A nanobody against a gamma-glutamylcyclotransferase AIG2-like domain

A tyrosine on one of the target's helices offers a binder several things at once: an aromatic ring to lean on, a hydroxyl for hydrogen bonding, and its own backbone. It belongs to a gamma-glutamylcyclotransferase AIG2-like domain-containing protein, and our binder is a nanobody of 122 residues.

Here is the target: MSSSGARHELLFSYGTLQLERVQLESFGRLLEGEEDAMPGFRRTMVEITDPEVLRKSGERFHPIVAPSGDPADEVAGKVFQVTAAELAAADLYEVADYKRVAVRLKSGKQAWVYIRA

And here is the starting nanobody: QVQLQESGGGSVQAGGSLKLSCAASGRGFSLYTVGWFRQAPGQDREFVATIAFTGYIRYADSVKGRFTISRDNAKNTGYLQMNSLKPEDTAVYYCAAERILFERTYLDLYYWGQGTQVTVSS

Predicted complex (target, then binder):
């Protein structure tokens, strides 16, 4: 088993980055990841009140991920190896809607994650 | 936010070709995935093709080998070259743009153009 010397950062994803299409569109390559979880966060359902989003989605409620205040809560996802350059580019891509924060995953790994700002 | 305007639609005989353009105004076009969708009368809007800002391209099976999607970021324009057109390709064609926020847990909204009619007669 080998690891690439070019992969220096861990990025945890609880969302659509777990989809291969999103990886290809966002990073230009498939990412290598493994299962993990982020403690202290919960998926909750929130009511969609924006008429355009409601019309488009056809769903009245959508999941969000937010801090819960309870360290026993967790959100499952995958942790991916990415390069520092890829992470810097992702920061530019996400800047308006998300902030990048450090988290300690259930496995004990330290990783980055994007959370709604 | 981005605003989109399609052009290049029209009528053509089966076997013919058309090239659609999608002119974008607003900021950040180079960071959007650009797509083409179409809607025939009485049908749902259907995916045709997308080109991501990374250059990754997808096509619907029904158009592979006949349609080519491209983009020119310097001109803020997306394109759909449509060759070997069939009557089944008759539809209103919509340009769409999306920034994929990769930590979403729900569907995103595309920004849409107004559409351009393509009619293929047999």
């Amino acid at each position: 088993m080998s690891s690439s010397g070019a992969r220096h950062e861990l990025l945890f994803s609880y969302g659509t980055l777990q989809l291969e299409r999103v990886q290809l569109e966002s990073f230009g390559r498939l990412l290598e990841g493994e299962e993990d979880a982020m403690p202290g966060f919960r998926r909750t359902m929130v009511e969609i009140t924006d008429p355009e989003v409601l019309r488009k989605s056809g769903e009245r409620f959508h999941p969000i991920v937010a801090p819960s205040g309870d360290p026993a809560d967790e959100v499952a996802g995958k942790v991916f190896q990415v390069t520092a350059a890829e992470l810097a580019a992702a920061d530019l891509y996400e800047v308006a809607d998300y902030k990048r924060v450090a988290v300690r995953l259930k496995s004990g790994k330290q990783a980055w994650v994007y959370i709604r700002a | 936010q981005v605003q989109l305007q399609e052009s290049g639609g029209g009528s053509v005989q089966a076997g013919g070709s058309l090239k659609l353009s999608c002119a974008a105004s607003g900021r950040g076009f180079s960071l959007y995935t650009v797509g083409w969708f179409r809607q025939a009368p009485g049908q749902d809007r259907e995916f045709v093709a997308t080109i991501a800002f990374t250059g990754y391209i997808r096509y619907a099976d029904s158009v592979k080998g006949r349609f080519t999607i491209s983009r020119d970021n310097a001109k803020n324009t997306g394109y759909l070259q449509m060759n070997s057109l069939k009557p089944e390709d008759t539809a209103v064609y919509y340009c769409a743009a999306e920034r994929i926020l990769f930590e979403r847990t729900y569907l995103d909204l595309y920004y849409w153009g107004q559409g351009t009619q393509v009619t293929v007669s047999s």

All the structures and changes in binding that we discuss come from calculation, not experiment. Numbering runs sequentially along each chain and follows no antibody scheme.

Our tyrosine is the target's Tyr93. The nanobody's CDR2 lies against it and along the target's Leu24 to Gly28. From CDR3, Phe102 settles among the target's Leu17, Phe27, Ala90 and Tyr114, while Glu103 hydrogen bonds to the target's Ser13 and the backbone of Tyr14 and Gly15. Every mutation is in the nanobody, and each mutant is compared with the best design so far, which we call the template.

We begin with F53S in CDR2, where the phenylalanine rests against the target's Ser26 and Tyr93. Predicted binding is essentially unchanged. The serine keeps touching Tyr93 and hydrogen bonds to it, which may offset the missing ring. We keep the starting template.

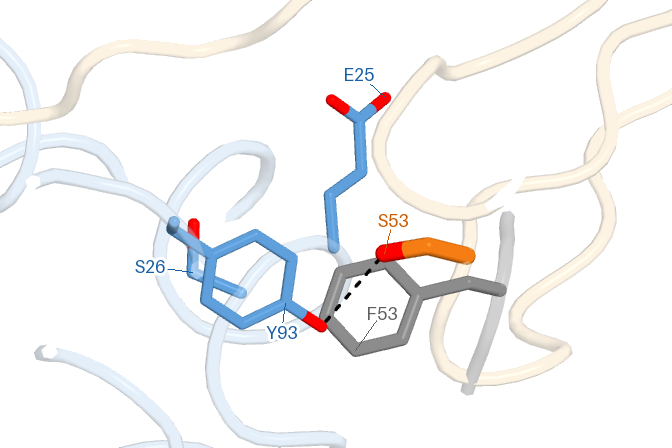
F53S near the target's Glu25, Ser26 and Tyr93, with the old side chain in gray, the new one in orange and target residues in blue. Here and below, any dashes link polar atoms that lie close in one sampled model; a bond that most other predictions lack is treated as absent in the text.

Y56R replaces a CDR2 tyrosine that lies against the target's Leu24 and Glu25. The result is a large predicted loss, and the mutant cannot be placed reliably on the target. Arginine might seem a natural partner for Glu25, but it gives up a flat packing surface and may add to the repulsion between the nanobody's Arg58 and the target's Arg21.

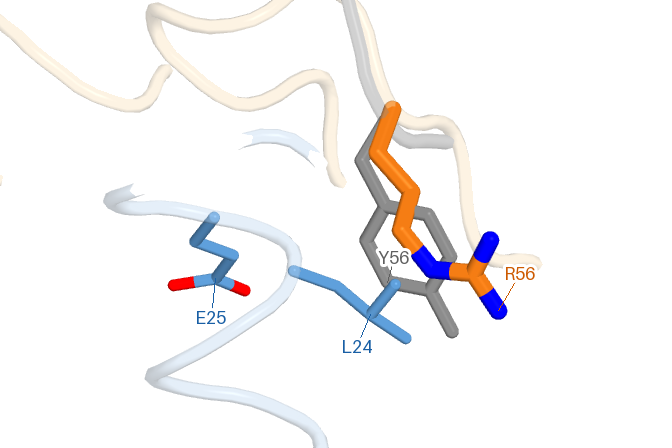
Y56R, laid onto the template's pose, beside the target's Leu24 and Glu25.

In CDR3, I100L alters a residue that only grazes the target's Val22, Glu25, Ser26, Tyr93 and Glu94. The prediction stays about level. Leucine leans on Glu25 and its backbone bonds to Tyr93, while the nanobody's Thr54 stops packing against Glu25. It looks like an even trade, and isoleucine stays.

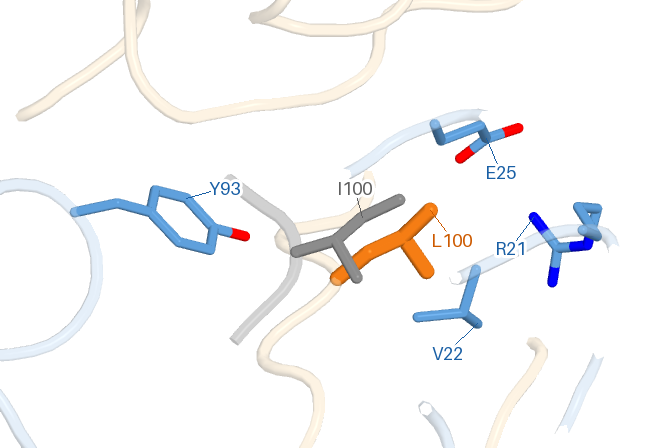
I100L among the target's Arg21, Val22, Glu25 and Tyr93.

Now take T50F+R99G. Thr50 in CDR2 just brushes the target's Glu25, and Arg99 in CDR3 hydrogen bonds to the backbone of the target's Tyr93. This mutant comes out far behind in the prediction, with no dependable pose. Phenylalanine may crowd its surroundings, and glycine removes the bonding side chain and may loosen the loop, but we cannot separate the two effects.

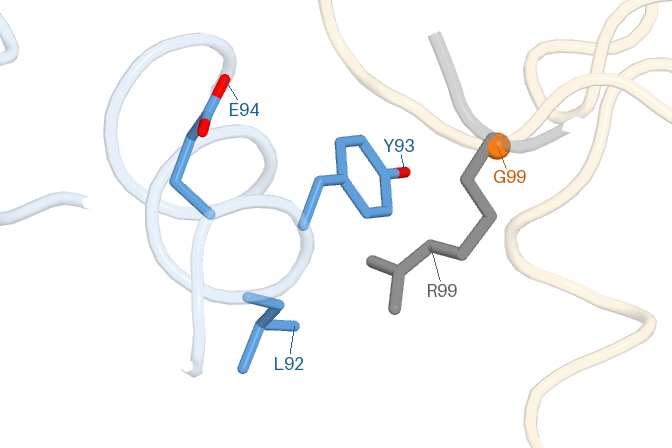
R99G beside the target's Leu92, Tyr93 and Glu94.

E103D shortens the CDR3 glutamate that bonds to the target's Ser13, Tyr14 and Gly15 and touches Tyr98. Predicted binding hardly moves. Aspartate keeps the bonds to the first three and adds the backbone of Thr16 and Leu17, but it leaves Tyr98, and the nanobody's Phe102 loses some backbone bonds. A row of backbone NH groups is a good home for a carboxylate, and here either acid seems to serve. The template keeps glutamate.

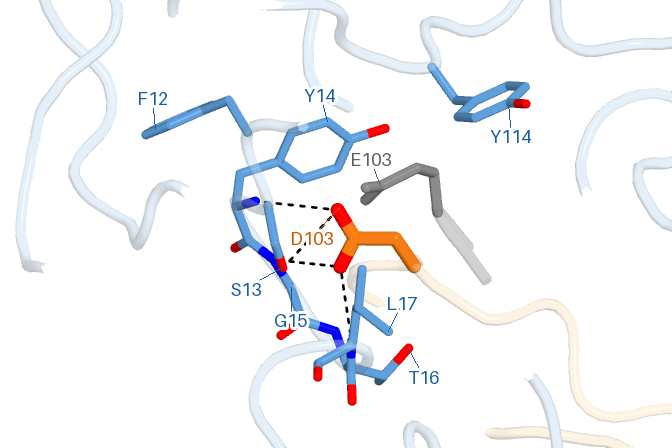
E103D against the target's Phe12 to Leu17 and Tyr114.

L101H+R104Y changes two CDR3 positions. Leu101 touches the target's Asp97, and Arg104 pairs its backbone with that of the target's Thr16. Predicted binding is improved, and this becomes the template. The histidine hydrogen bonds to the target's Glu94 and Asp97, touches Tyr98 and bonds to Thr16 through its backbone, while the tyrosine extends the backbone bonding with Thr16. A polar ring plausibly suits that acidic patch better than leucine does, though the credit belongs to the pair.

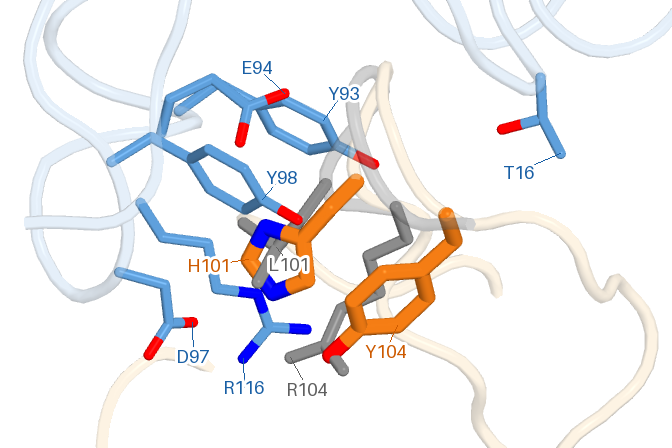
L101H+R104Y with the target's Thr16, Tyr93, Glu94, Asp97, Tyr98 and Arg116.

With F53Y+E103D, we change the ring that touches the target's Ser26 and Tyr93 and the acid that holds its Ser13 to Gly15. The prediction shows a loss, so neither is kept. The new tyrosine retains the packing and bonds to the backbone of Ser26, and the aspartate again reaches Thr16 and Leu17 while leaving Tyr98. These contacts give no clear reason for the decline. Aspartate alone was neutral earlier, but on a different template, so we cannot simply blame the tyrosine.

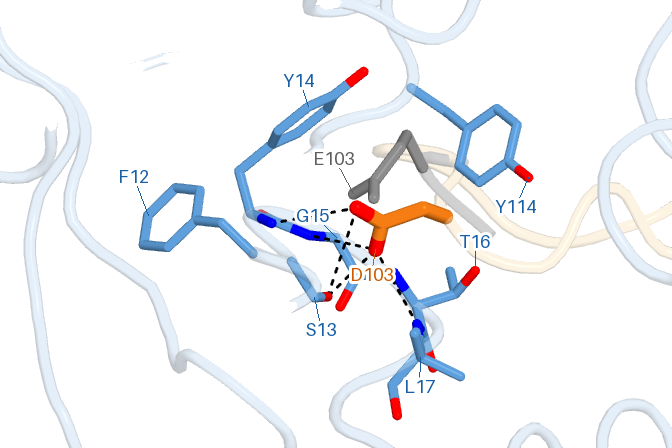
E103D, from the double mutant, beside the target's Phe12 to Leu17 and Tyr114.

F53S returns on the current template, again removing the ring from the target's Ser26 and Tyr93. This time it comes out ahead in the prediction, and we carry it forward. Serine hydrogen bonds to Tyr93, and the nanobody's Leu31 and Arg99 pick up contacts with the target's Leu92. Perhaps the smaller side chain lets the altered CDR3 seat better. The same mutation was neutral before, so its value depends on its company.

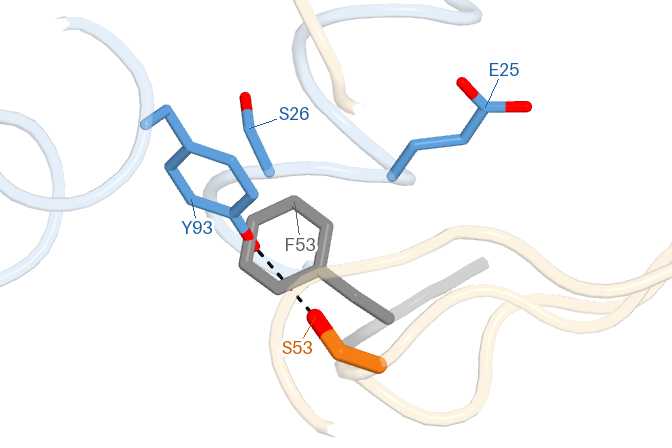
F53S on the updated template, near the target's Glu25, Ser26 and Tyr93.

Next is Y104I+D108L, both in CDR3. Tyr104 bonds to the target's Thr16 through its backbone and rests on Tyr98, while Asp108 forms a salt bridge with the target's Arg21. Predicted binding is sharply reduced. Isoleucine touches the target's Val95 and Tyr98 but no longer bonds to Thr16, and leucine finds no lasting partner. Losing polar anchors at both positions probably unsettles the loop.

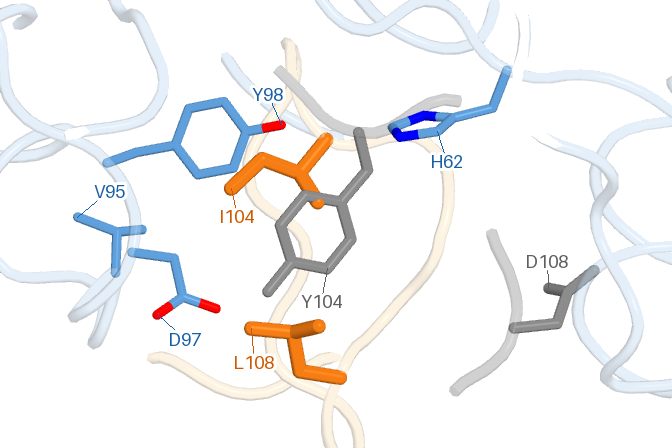
Y104I+D108L, with the old binder laid onto the new pose, near the target's His62, Val95, Asp97 and Tyr98.

I100A trims an isoleucine that by now sits against the target's Glu25 and Tyr93. We get a large predicted loss. Alanine scarcely reaches Tyr93, and the nanobody's Phe102 and Leu107 both come away from the target's Val22. Isoleucine may therefore support its neighbors as well as make contacts of its own.

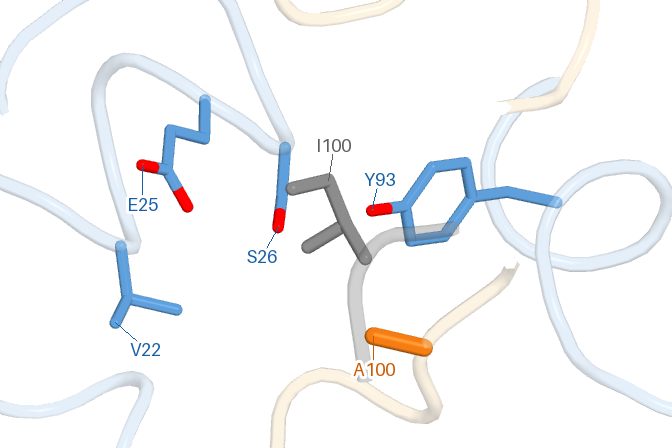
I100A among the target's Val22, Glu25, Ser26 and Tyr93.

Over in CDR1, T33M lengthens a residue that has only a glancing contact with the target's Glu25. The mutant falls well behind in the prediction. Methionine does lie against Glu25, but the nanobody's Ile100 leaves Tyr93, and Phe102 and Leu107 again lose the target's Val22. The extra bulk seems to disturb the fit of CDR3.

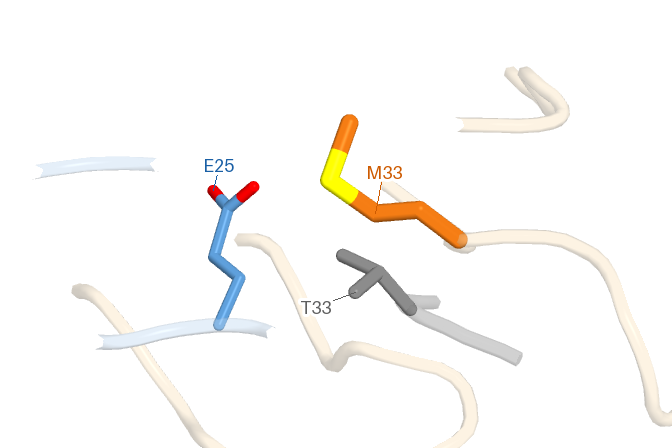
T33M beside the target's Glu25.

D108T changes, by itself, the aspartate paired with the target's Arg21. Predicted binding is reduced. Threonine makes no salt bridge and only skims the target's Lys56, while the nanobody's Ser53 and His101 lose their bonds to Tyr93 and Thr16. Both uncharged replacements for Asp108 appear in mutants that lose ground, which suggests the charge helps hold the loop in position.

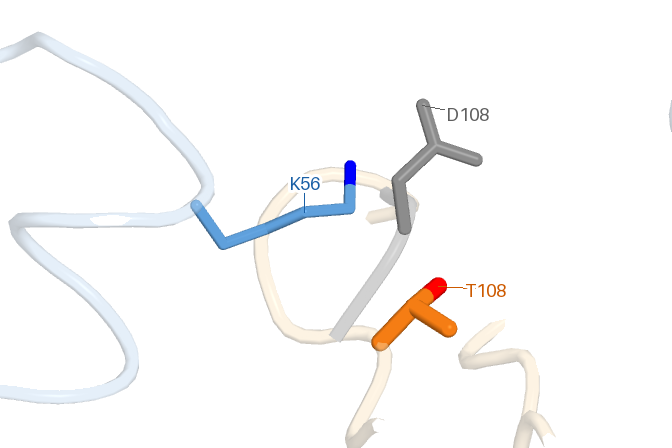
D108T, with the old binder laid onto the new pose, near the target's Lys56.

Back in CDR2, we try T54N. The threonine hydrogen bonds to the backbone of the target's Leu24 and Glu25 and packs along Glu25 to Gly28. Here there is a predicted gain, and the mutant becomes our template. Asparagine keeps those bonds but packs only against Glu25. Its amide may meet the backbone at a better angle, although the contacts alone do not explain the gain.

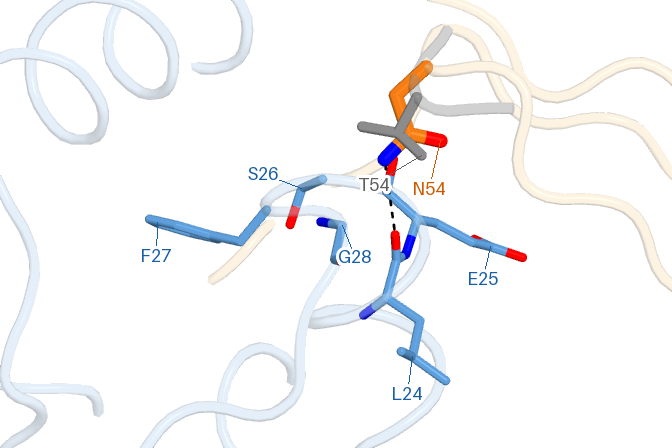
T54N along the target's Leu24 to Gly28.

I100V takes a single carbon from the isoleucine, which now touches the target's Glu25, Ser26 and Tyr93. Predicted binding drops steeply. Valine gives up those partners for the target's Val22, which the nanobody's Phe102 loses. As with alanine, the side chain appears too short to fill the space.

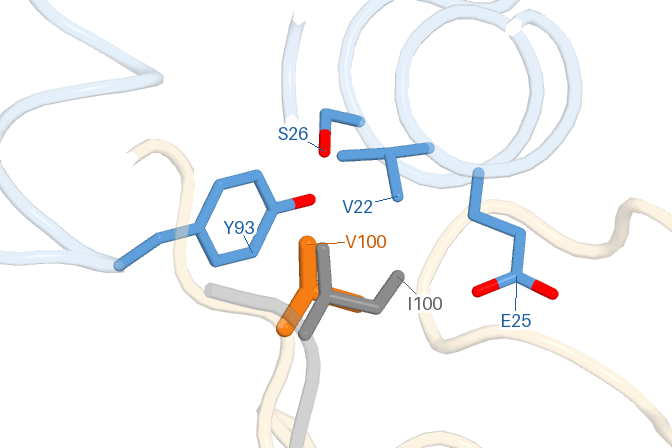
I100V among the target's Val22, Glu25, Ser26 and Tyr93.

S53F restores the original ring in place of the serine that bonds to the target's Tyr93. The predicted loss is large. Phenylalanine regains its contacts with Ser26 and Tyr93, but the nanobody's Ile100 loses Tyr93, Phe102 loses Val22 and Tyr104 loses Tyr98. This supports the idea that a ring here interferes with the remodelled CDR3.

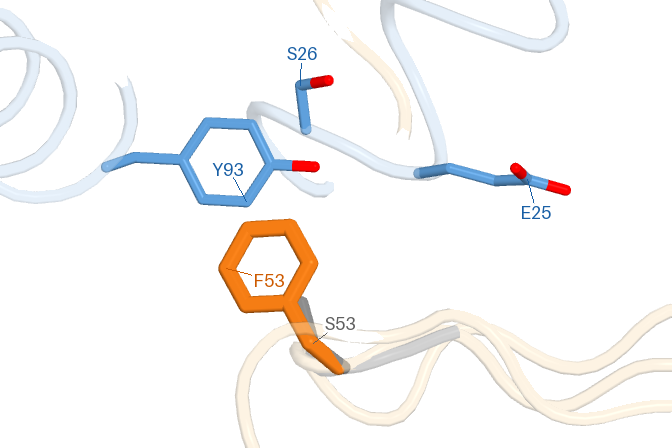
S53F near the target's Glu25, Ser26 and Tyr93.

Consider H101V+Y111T. In this template His101 bonds through its backbone to the target's Thr16, and Tyr111, near the end of CDR3, rests against the target's Lys56. The pair comes out behind in the prediction. Valine keeps the backbone bond and threonine hydrogen bonds to Lys56, but the nanobody's Phe102 loses its ties to the target's Leu17 backbone and Ala90, and Ser53 releases Tyr93. The cost may lie in those indirect changes, and either mutation could be responsible.

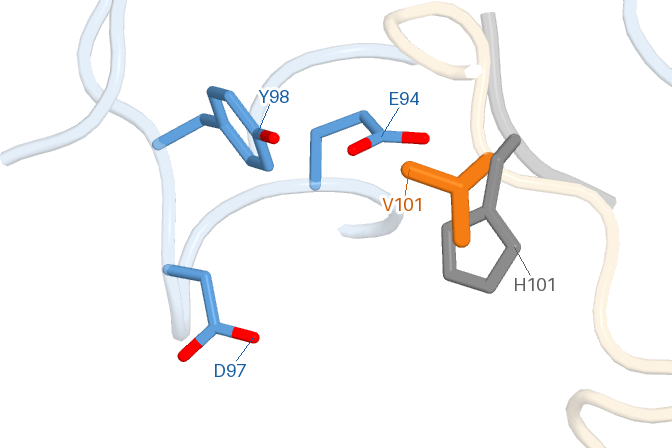
H101V beside the target's Glu94, Asp97 and Tyr98.

We revisit I100L, with the isoleucine now lying against the target's Glu25, Ser26 and Tyr93. Predicted binding is greatly reduced. Leucine keeps only Glu25, while the nanobody's Ser53 loses its bond to Tyr93 and Phe102 loses Val22. This swap was harmless when position 100 made only light contact. In the closer fit, the shape of the side chain evidently matters as well as its size.

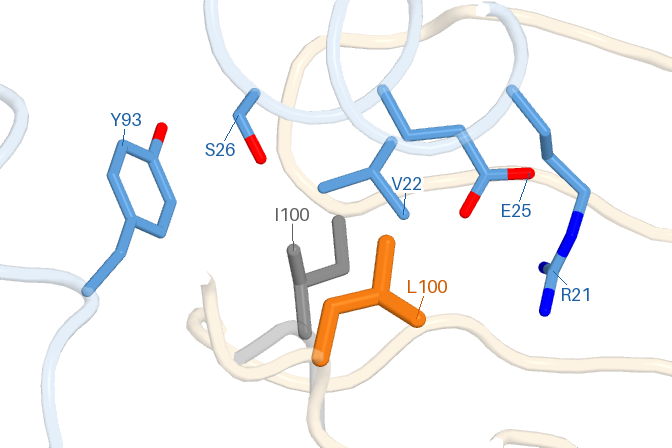
I100L on the current template, among the target's Arg21, Val22, Glu25, Ser26 and Tyr93.

E98D shortens a glutamate at the base of CDR3 that lightly touches the target's Arg21. The prediction puts this mutant far behind. Aspartate has no persistent contact with the target, but so faint a lost contact hardly accounts for the result. The longer acid may help shape the loop or bring its charge nearer Arg21.

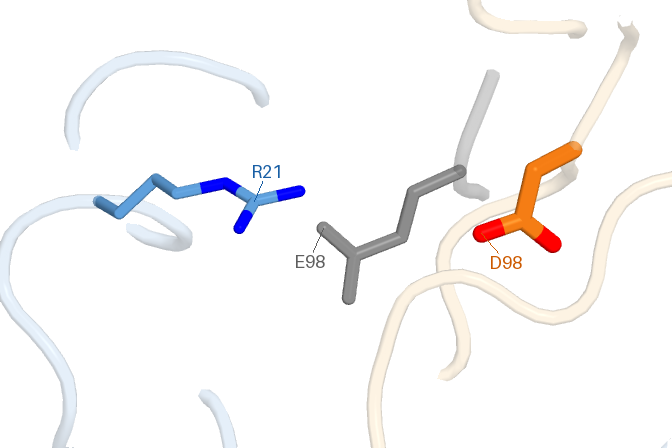
E98D near the target's Arg21.

The best design is therefore the template carrying F53S+T54N+L101H+R104Y. It has a confidently modelled interface and a large predicted gain over the start.

Its sequence is: QVQLQESGGGSVQAGGSLKLSCAASGRGFSLYTVGWFRQAPGQDREFVATIASNGYIRYADSVKGRFTISRDNAKNTGYLQMNSLKPEDTAVYYCAAERIHFEYTYLDLYYWGQGTQVTVSS

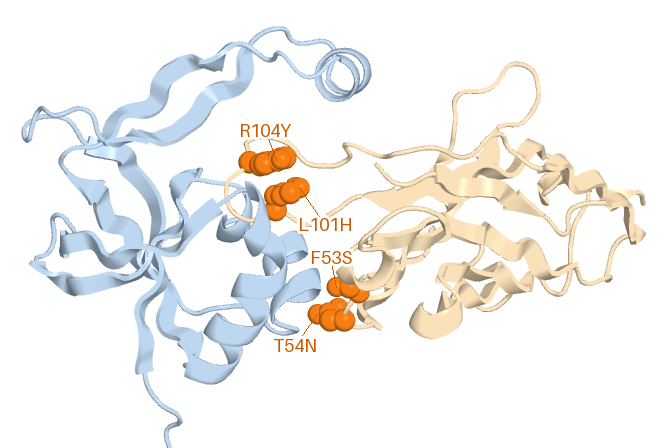
The whole final complex, with the target in pale blue, the nanobody in pale orange and the side chains that differ from the start as orange spheres.

So what does this target want? The predictions favor a CDR3 that pairs its backbone with the target's Thr16 and Leu17. Phe102, never varied here, fills the pocket formed by the target's Leu17, Val22, Phe27, Ala90, Tyr93 and Tyr114, and an acid at 103 grips the target's Ser13 to Gly15. His101 and Tyr104 are favored together on either side. Position 100 calls for isoleucine against the target's Glu25, Ser26 and Tyr93, and Asp108 supplies the charge opposite its Arg21. With that CDR3, the predictions favor a small polar serine at 53 bonding to the target's Tyr93, asparagine at 54 bonding to the backbone of Leu24 and Glu25, and the tyrosine at 56 lying against those same residues.

In the nanobody, they argue against restoring the ring at 53, putting arginine at 56 or methionine at 33, shrinking or reshaping Ile100, neutralizing Asp108, shortening Glu98, and combining phenylalanine at 50 with glycine at 99. A new contact is no guarantee of a predicted gain, and several of the large losses coincide with Phe102 slipping away from the target's Val22, so judge each mutation by what happens to its neighbors too.